# Reading a binder interface edit by edit: a minibinder against a flavin reductase-like domain

The target is a flavin reductase-like domain-containing protein from the Terrabacteria group, a member of a family that typically binds flavin.

Target sequence: MDGRMFRNIAGRFATGVTVVTTINKQGRPVGMTANSFTSLSLDPPLVLFCIGKSASLFSDFMEASAFAVNILAAEQEALSRHFAAKEIDRFAGVSYLTAKTGSPILQDVLGYFDCQVEARYEGGDHIIMIGRVVDGQERDGAPLVFYGGKYGRLAG

Starting binder, a minibinder of 65 residues: MPTLTEEEKQELYDEGMWYALNYGQPNFREMMFKILKEFMGDKFSDEEIEELIDVMSDYFDEVDQ

Predicted starting complex, target first:
């Protein structure tokens, strides 16, 4: 199966959008937009996301002991584009809070999971990052949606 | 200099956004070279594809503001 066909089929599966965040070894906040988030387990509470081995922040996430998953609200398309943008300091001008791990929690998100890294698994050209949830919150709102390479919204 | 239609630019942009969100924003030139080879490899040499990366870099900057 060629890459275009794979991406076209995968794009038929609508997802939410997240920004995954951590503190790197230099003590600086880093983050990237990702849509590979999945809930995994209730007992213990586990979530996952997948990071490409060619990602600019790959070594930062491989060296991290913790991360946060920030689930974006419908009005946060600009924030998603910011954390997906090429070749910029993604936290310049971005306010954040912390919870238990020190991983950045972005403001006004629909919800977040604050996680300790539980495990990492090989998945071809990606690593599956398993997080053990140690804190989290939600708020009312509609999600930012990603479908077919485009941002969208739930109808209604 | 090789050129792209507006429709081709939009299609390549959508592919690039999918890639960015699934790979955690790889190096832009490396990502775009792979996508362009898949879309245009029969039409353009590797050297011409390198020039089209610059066209797409400008397009991404324009769309993303």

Every structure and every binding outcome described here was computed; none was measured at the bench.

The binder is a bundle of three helices. In the starting model, helix 1 lies across the target, touching a greasy patch around the target's Thr33, Phe146 and Tyr151, along with positively charged residues such as Arg7, Arg81 and Lys150. The loop after helix 1 runs beside the target's Ser54 to Ser56, and Phe28 and helix 3 sit near its Lys86.

Each trial edits the incumbent, the best design so far. If the edited version is predicted to bind better, it becomes the new incumbent with all its edits; otherwise the incumbent stays.

## Trial 1: glutamate 11 to aspartate, phenylalanine 39 to isoleucine, phenylalanine 60 to glutamate

In the starting binder, Glu11 forms a salt bridge with the target's Arg4, Phe39 rests against the same arginine, and Phe60 only grazes the target's Lys86. What is the expected affinity change when all three are edited?

A decrease. The model no longer places the three new side chains reliably, so there are no new contacts to read. Aspartate is shorter than glutamate and isoleucine lacks an aromatic ring, so a weaker hold on Arg4 is a plausible cause, but the edits can't be separated. The incumbent stays.

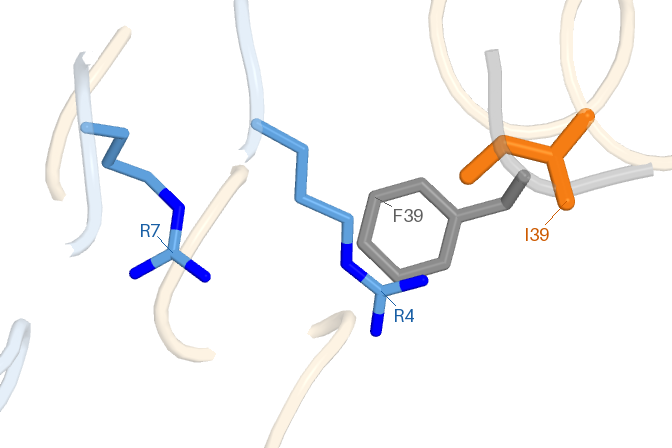
Phenylalanine 39 to isoleucine, with the old side chain in gray, the new one in orange and the target's Arg4 and Arg7 in blue. These views use one predicted model apiece and draw its polar contacts as dashes; only those that persist from model to model count as bonds in the text.

## Trial 2: asparagine 22 to lysine

Asn22, on helix 1, hydrogen-bonds to the target's Asn35 through its side chain and to His126 through its backbone. What is a lysine here predicted to do to binding?

It strengthens binding, and Lys22 is carried forward. The backbone bond to His126 remains, the bond to Asn35 goes, and the lysine side chain now lies against His126. A likely reason is reach: lysine's long chain can cover more of the histidine than asparagine can. Neighboring contacts shift too, with the binder's Tyr23 gaining a backbone-to-backbone bond to the target's Gly52.

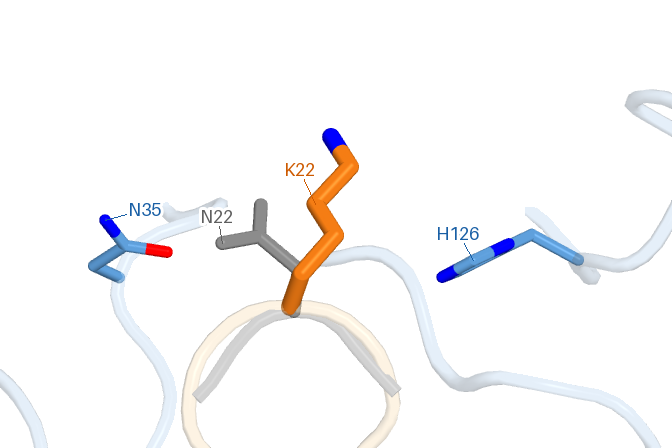
Asparagine 22 to lysine, beside the target's Asn35 and His126.

## Trial 3: methionine 17 to tryptophan, glycine 24 to methionine, glutamine 25 to leucine

Met17 packs against the target's Phe146 and Tyr151. Gly24 makes only light contact near Met32 and Ser56. Gln25 is busy: it hydrogen-bonds to Ser56 and to the backbone of Gly31 and Phe83, and leans on Met32 and Arg90. Would you rate this trio positive, negative or null for predicted affinity?

Negative, most likely, and by a large margin. None of the new residues gets a dependable position in the model. All three are bulky and greasy, and leucine can't replace glutamine's side-chain hydrogen bonds, which may be part of the problem. Which edit does the most harm is unknown. The incumbent stays.

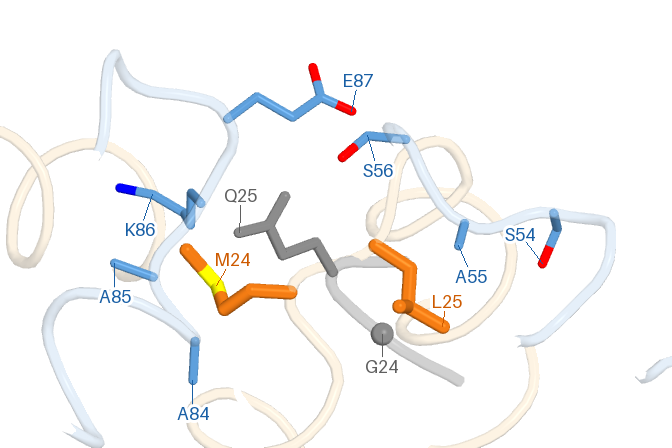
Glutamine 25 to leucine and glycine 24 to methionine, laid onto the earlier design's pose, near the target's Ser54 to Ser56 and Ala84 to Glu87.

## Trial 4: serine 45 to asparagine, isoleucine 53 to valine, aspartate 64 to glutamate

Ser45 and Ile53 have no lasting contact with the target. Asp64, near the end of helix 3, forms a salt bridge with the target's Arg81. With these edits, is the binder predicted to bind better or worse than the incumbent?

Neither; binding looks about equal. Asn45 and Val53 still stay clear of the target, while Glu64 keeps the negative charge but only brushes Arg81. The likely reading is that this salt bridge adds little to the predicted binding. The incumbent stays.

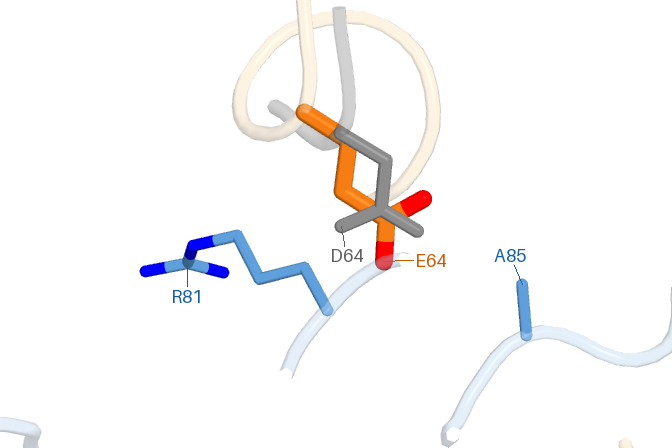
Aspartate 64 to glutamate, near the target's Arg81 and Ala85.

## Trial 5: lysine 22 to glutamate, phenylalanine 28 to tryptophan

Lys22 bonds to the target's His126 through its backbone and covers it with its side chain. Phe28, at the start of helix 2, packs on the target's Lys86. What change in affinity is expected from editing both?

A decrease. Glu22 keeps the backbone bond but loses the side-chain packing on His126, and Trp28 still packs on Lys86. Elsewhere, the binder's Asp14 and Met17 give up contacts with Lys150 and Phe146. The shorter, negatively charged glutamate probably suits His126 less well than lysine, though the tryptophan may share the blame. The incumbent stays.

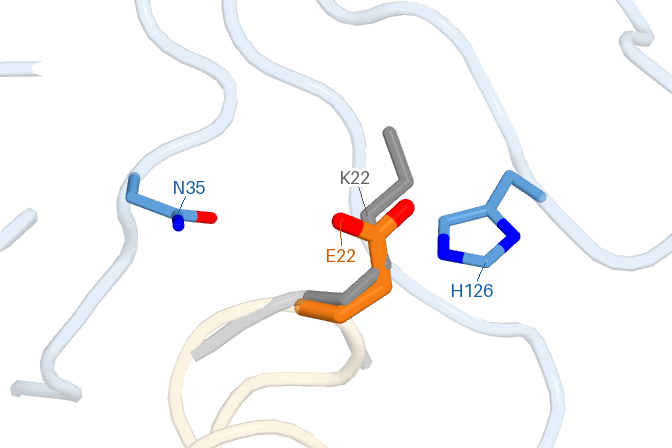
Lysine 22 to glutamate, beside the target's Asn35 and His126.

## Trial 6: leucine 21 to methionine

Leu21 sits in the middle of the greasy patch, packed against the target's Thr33, Asn35 and Phe146, with a backbone-to-backbone bond to Asn35. What is methionine predicted to do to binding here?

Nothing notable; binding holds steady. Met21 keeps all of those contacts and adds Val17, Ala34 and Tyr151. Both side chains are greasy and similar in size, which probably explains the tie, although the extra contacts might have suggested a gain. The incumbent keeps Leu21.

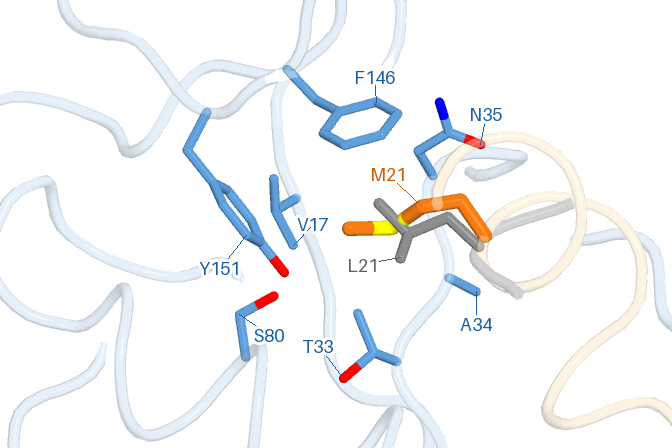
Leucine 21 to methionine, among the target's Val17, Thr33, Ala34, Asn35, Ser80, Phe146 and Tyr151.

## Trial 7: glutamine 10 to tryptophan, phenylalanine 28 to tryptophan

Gln10, early in helix 1, just reaches the target's Lys150, and Phe28 packs on Lys86. Would two tryptophans rate as positive, negative or null for predicted affinity?

Negative, most likely, and heavily so. Neither tryptophan is placed with any certainty. Trp28 also appeared in trial 5, where it kept its contact in a design that lost less, so the bulk of Trp10 is a reasonable suspect, but no more than that. The incumbent stays.

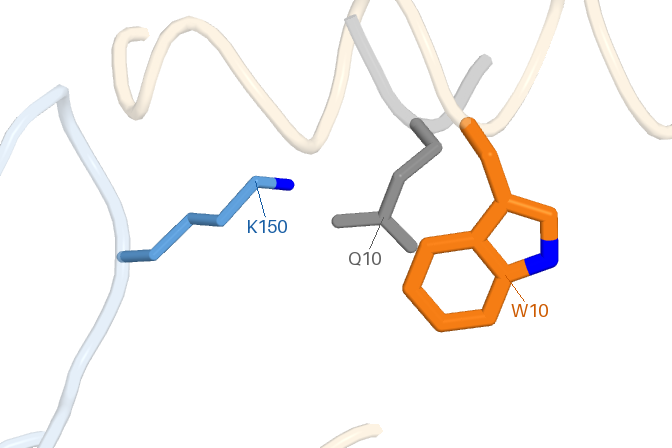
Glutamine 10 to tryptophan, laid onto the earlier design's pose, with the target's Lys150.

## Trial 8: aspartate 14 to threonine, glutamate 15 to serine, leucine 21 to aspartate

Asp14 forms a salt bridge with the target's Lys150, and Glu15 forms one with Arg7. Leu21 fills the patch by Thr33, Asn35 and Phe146. Do these edits leave the binder predicted to bind better or worse than the incumbent?

Much worse. The model offers no trustworthy position for any of the three. Two charge pairings lose their negative partner, and a charged aspartate is set among greasy neighbors; any of these could contribute, and the trial can't rank them. The incumbent stays.

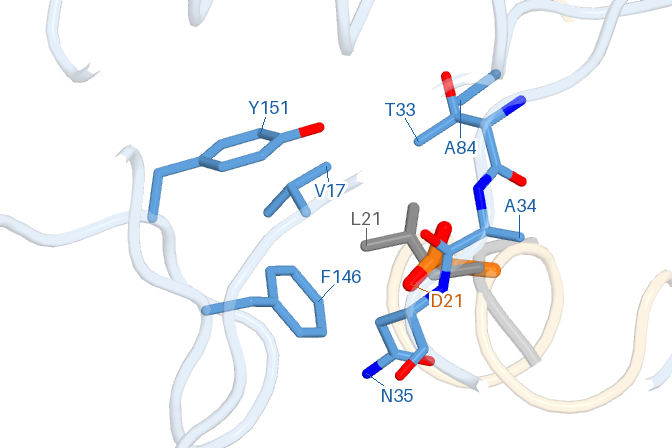
Leucine 21 to aspartate, laid onto the earlier design's pose, with the target's Val17, Thr33, Ala34, Asn35, Ala84, Phe146 and Tyr151.

## Trial 9: glutamate 15 to aspartate, leucine 21 to asparagine, glycine 24 to tyrosine

The old residues are Glu15, paired with the target's Arg7; Leu21, in the greasy patch; and Gly24, lightly touching the target around Thr33 and Ala55. What affinity change is expected?

A large decrease. Again the new side chains have no settled place. Asparagine is polar where leucine was greasy, and that mismatch is a likely contributor, alongside a shorter acid at 15 and a big ring where glycine had no side chain. The incumbent stays.

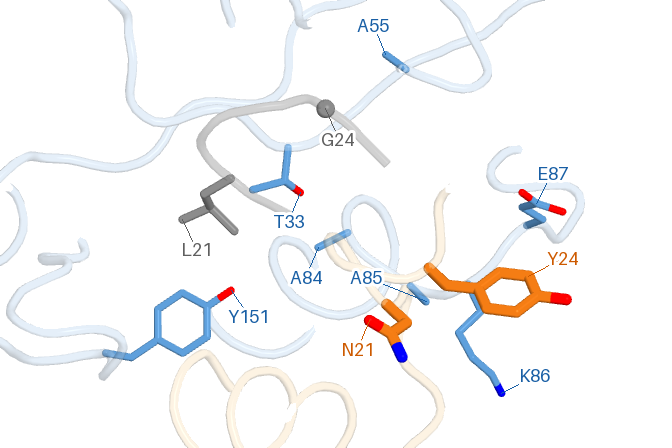
Leucine 21 to asparagine and glycine 24 to tyrosine, laid onto the earlier design's pose, near the target's Thr33, Ala55, Ala84 to Glu87 and Tyr151.

## Trial 10: glutamine 10 to valine, phenylalanine 28 to aspartate

Gln10 skims the target's Lys150, and Phe28 packs on Lys86. What are valine and aspartate predicted to do to binding?

They weaken it severely, and neither can be positioned with confidence. Aspartate's charge is opposite to that of Lys86, yet this doesn't rescue the design. Losing phenylalanine's broad, greasy surface may matter more, though valine 10 could also be involved. The incumbent stays.

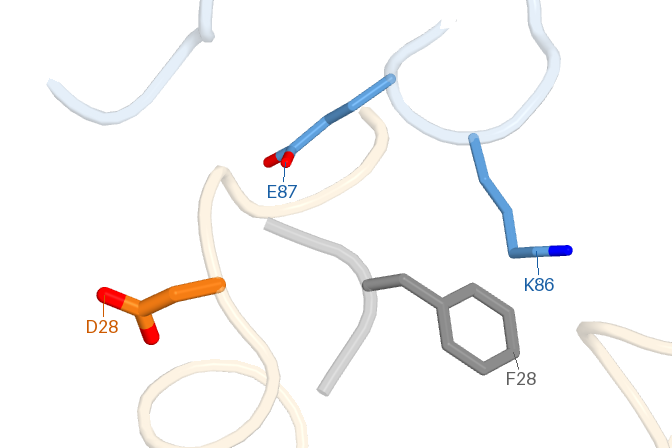
Phenylalanine 28 to aspartate, laid onto the earlier design's pose, with the target's Lys86 and Glu87.

## Trial 11: tyrosine 13 to glutamate, aspartate 64 to tyrosine

Both old residues meet the target's Arg81: Tyr13 by a hydrogen bond, Asp64 by a salt bridge. Would you rate this pair of edits positive, negative or null for predicted affinity?

Negative, most likely, with a large loss. The model can't fix either new residue in place. Glutamate could in principle pair with an arginine, so charge alone doesn't account for the result, and the contacts leave it unexplained. The incumbent stays.

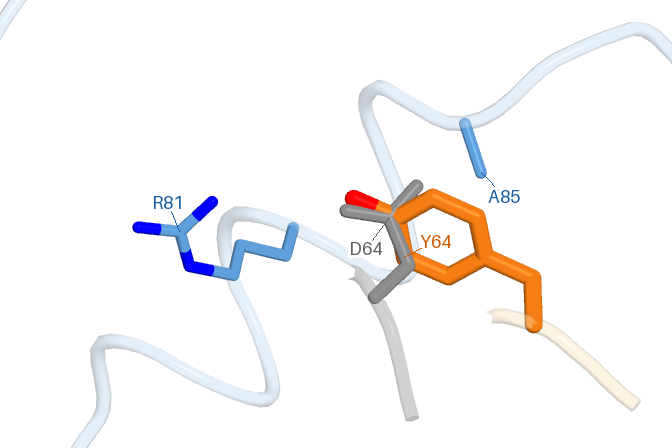
Aspartate 64 to tyrosine, laid onto the earlier design's pose, with the target's Arg81 and Ala85.

## Trial 12: methionine 17 to isoleucine, leucine 21 to methionine

Met17 packs on the target's Phe146 and Tyr151. Leu21 packs beside it on Thr33, Asn35 and Phe146. With both edited, is binding predicted to be better or worse than the incumbent's?

Better, and both edits are carried forward. Ile17 keeps the same two partners, while Met21 spreads over Val17, Thr33, Ala34, Asn35, Phe146 and Tyr151. Since methionine 21 alone made no real difference in trial 6, the gain probably comes from isoleucine 17 or from the two fitting together. Nearby, the binder's Ala20 now packs on the target's Ala84.

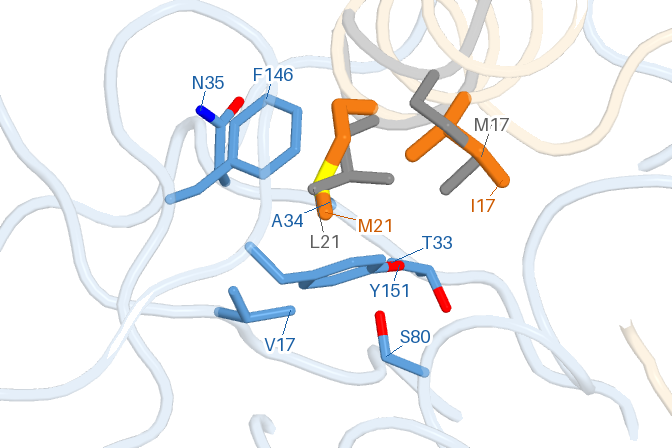
Leucine 21 to methionine and methionine 17 to isoleucine, among the target's Val17, Thr33, Ala34, Asn35, Ser80, Phe146 and Tyr151.

## Trial 13: glycine 16 to tryptophan, glutamine 25 to alanine, valine 55 to isoleucine

Gly16 and Val55 have no steady contact with the target. Gln25 hydrogen-bonds to Ser56 and to the backbone of Gly31, and packs on Arg90. What affinity change is expected?

An increase, and all three edits are carried forward. Trp16 packs on the target's Lys86, and its side chain bonds to the backbone of Ala84. Ala25 gives up the side-chain bonds but keeps its backbone bonds to Ser56 and packs on Ala84. Ile55 still touches nothing. The new tryptophan surface is a likely source of the gain, though it isn't isolated. The binder's Asp64 loses its salt bridge with Arg81, at no visible cost overall.

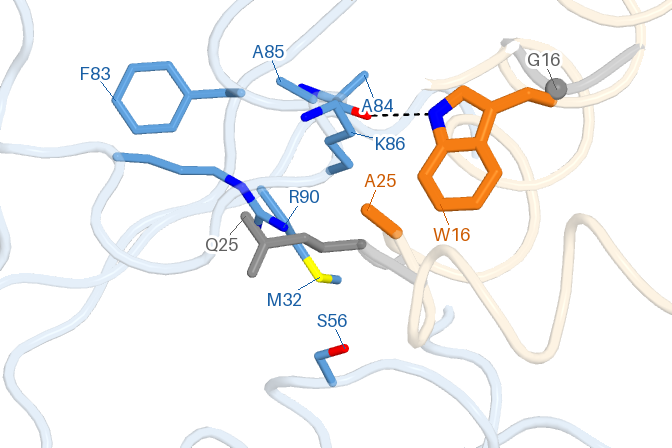
Glutamine 25 to alanine and glycine 16 to tryptophan, near the target's Met32, Ser56, Phe83 to Lys86 and Arg90.

## Trial 14: tyrosine 13 to phenylalanine, alanine 25 to serine

Tyr13 hydrogen-bonds to the target's Arg81. Ala25 holds Ser56 through its backbone and packs on Ala84. What are these two small edits predicted to do to binding?

They weaken it. Phe13 still packs on Arg81 but has no hydroxyl to bond with. Ser25 gains a bond to Arg90 and loses its packing on Ala84. Either loss could be responsible. The incumbent stays.

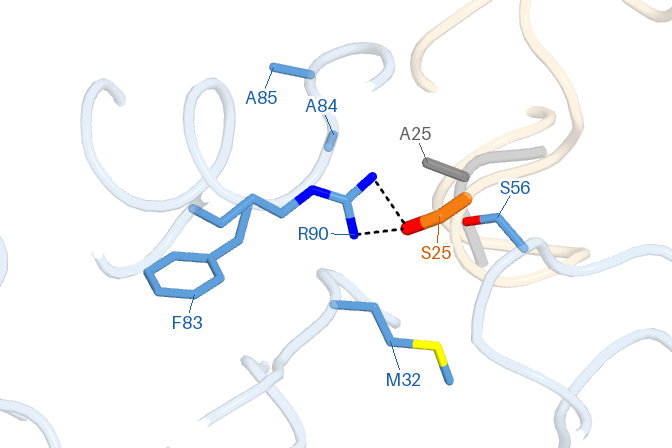
Alanine 25 to serine, near the target's Met32, Ser56, Phe83 to Ala85 and Arg90.

## Trial 15: tryptophan 18 to lysine, phenylalanine 60 to methionine

Trp18 packs on the target's Arg7, and Phe60 packs on Lys86. Would you rate these edits positive, negative or null for predicted affinity?

Negative, most likely. Lys18 turns to Gly149, and Met60 hardly meets Lys86. A positive lysine is a poor neighbor for a positive arginine, which probably contributes, as may the lost ring at 60. The incumbent stays.

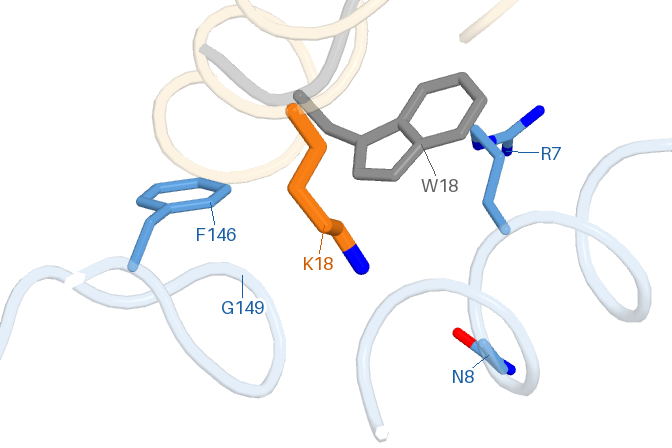
Tryptophan 18 to lysine, with the target's Arg7, Asn8, Phe146 and Gly149.

## Trial 16: aspartate 14 to tryptophan, lysine 22 to leucine

Asp14 forms a salt bridge with the target's Lys150, and Lys22 bonds to His126 through its backbone. Is the edited binder predicted to bind better or worse than the incumbent?

Worse, even though contacts are added. Trp14 packs on Arg81, Lys150 and Tyr151, and Leu22 packs on Arg7 while keeping the backbone bond. One plausible cost is the lost negative charge opposite Lys150, but the contacts don't settle the matter. The incumbent stays.

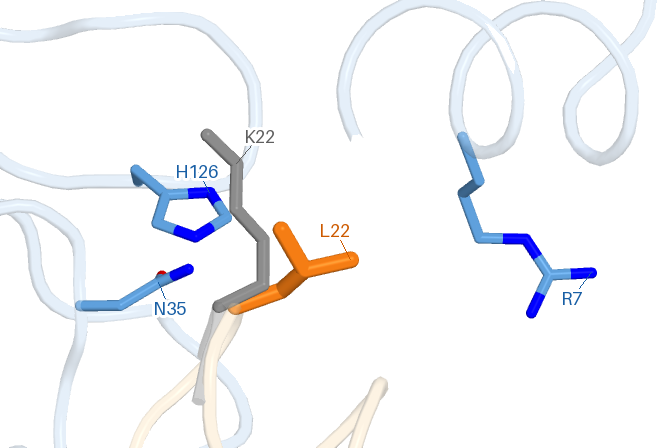
Lysine 22 to leucine, with the target's Arg7, Asn35 and His126.

## Trial 17: glutamate 15 to tyrosine, methionine 31 to glutamine

Glu15 forms a salt bridge with the target's Arg7, while Met31 has no steady contact. What change in affinity is expected?

An increase, and both edits are carried forward. Tyr15 replaces the salt bridge by packing on Arg7, and Gln31 still touches nothing. Aromatic rings often sit well against arginine, a likely reason for the gain. The binder's Tyr19 and Asn27 also pick up hydrogen bonds, to the target's Ser54 and Glu87.

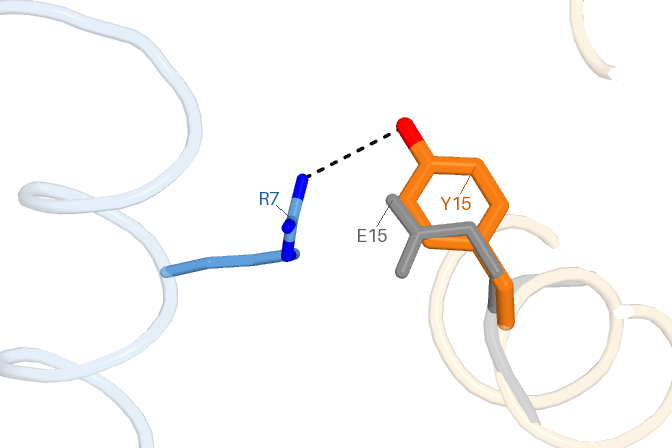
Glutamate 15 to tyrosine, with the target's Arg7.

## Trial 18: tyrosine 19 to phenylalanine, phenylalanine 28 to methionine

Tyr19 hydrogen-bonds to the target's Ser54, and Phe28 packs on Lys86. What is this pair predicted to do to binding?

It weakens binding. Phe19 merely skirts Ser54, while Met28 still packs on Lys86. The missing hydroxyl at 19 is the clearest loss, though the change of shape at 28 may add to it. The incumbent stays.

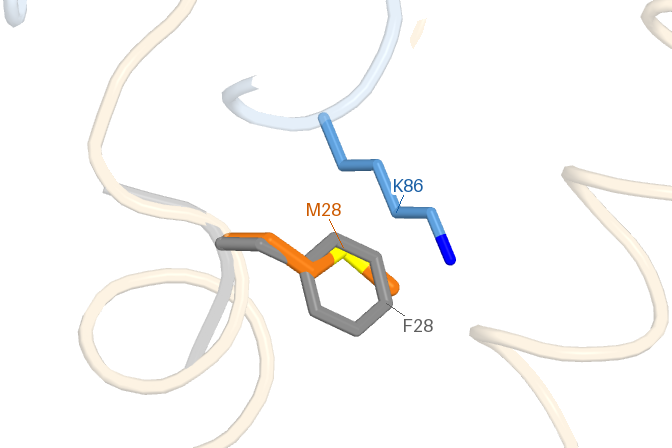
Phenylalanine 28 to methionine, with the target's Lys86.

## Trial 19: alanine 20 to leucine

Ala20, on helix 1, packs on the target's Ala84. Would leucine here rate as positive, negative or null for predicted affinity?

Negative, most likely, and strongly. The model loses its firm placement of the residue. With only one edit, the effect belongs to this position: leucine is probably too bulky for a spot that alanine fits closely. The incumbent stays.

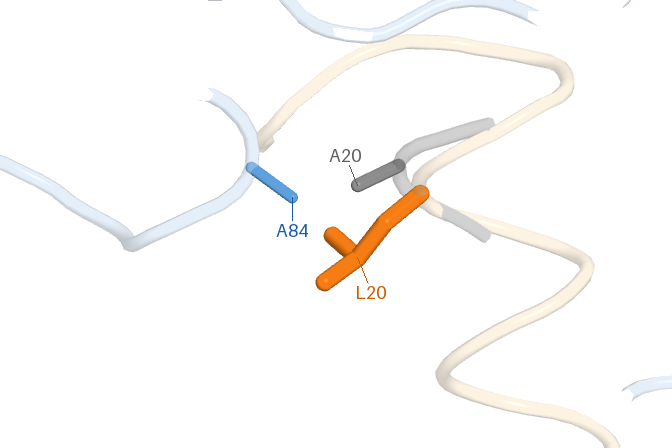
Alanine 20 to leucine, with the target's Ala84.

## The final design

The best design is the incumbent from trial 17. It carries Tyr15, Trp16, Ile17, Met21, Lys22, Ala25, Gln31 and Ile55, and is predicted to bind far better than the starting binder, with a confidently modelled interface.

Final binder: MPTLTEEEKQELYDYWIWYAMKYGAPNFREQMFKILKEFMGDKFSDEEIEELIDIMSDYFDEVDQ

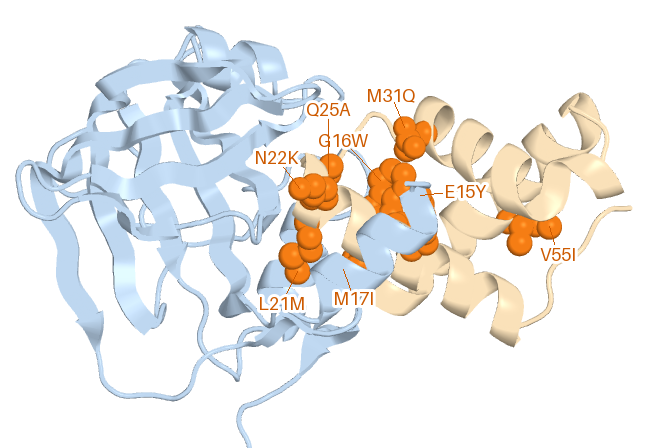
The whole final complex, with the target in pale blue, the binder in pale orange and the side chains that differ from the start as orange spheres.

## What this target wants from a binder

The predictions favor a first helix that does most of the work. At 17 and 21 they favor greasy side chains of moderate size, isoleucine and methionine, against the target's Phe146 and Tyr151. Polar residues at 21 and tryptophan at 17 appeared only in designs that fell sharply, always with other edits. Position 20 should stay small; that lesson comes from a single edit.

Around the target's positive residues, the choice depends on the spot. Aromatic residues are favored at 15 and 18 near Arg7, and at 16 and 28 near Lys86. An acid is favored at 14 opposite Lys150, since both replacements came with losses. Tyrosines at 13 and 19 seem to earn their hydroxyls, through Arg81 and Ser54. The salt bridge from 64 to Arg81 looks dispensable.

Lysine at 22 is the best-supported gain, since it was tried alone; glutamate and leucine there came with losses, in company. In the loop, alanine at 25 is favored beside Ala84, and bulk at 24 is best avoided, though neither was tested by itself. Phenylalanine at 28 outlasted tryptophan, aspartate and methionine, again always in mixed company.

The broader habit to avoid is counting contacts: several edits gained some and were still predicted to bind no better, or worse.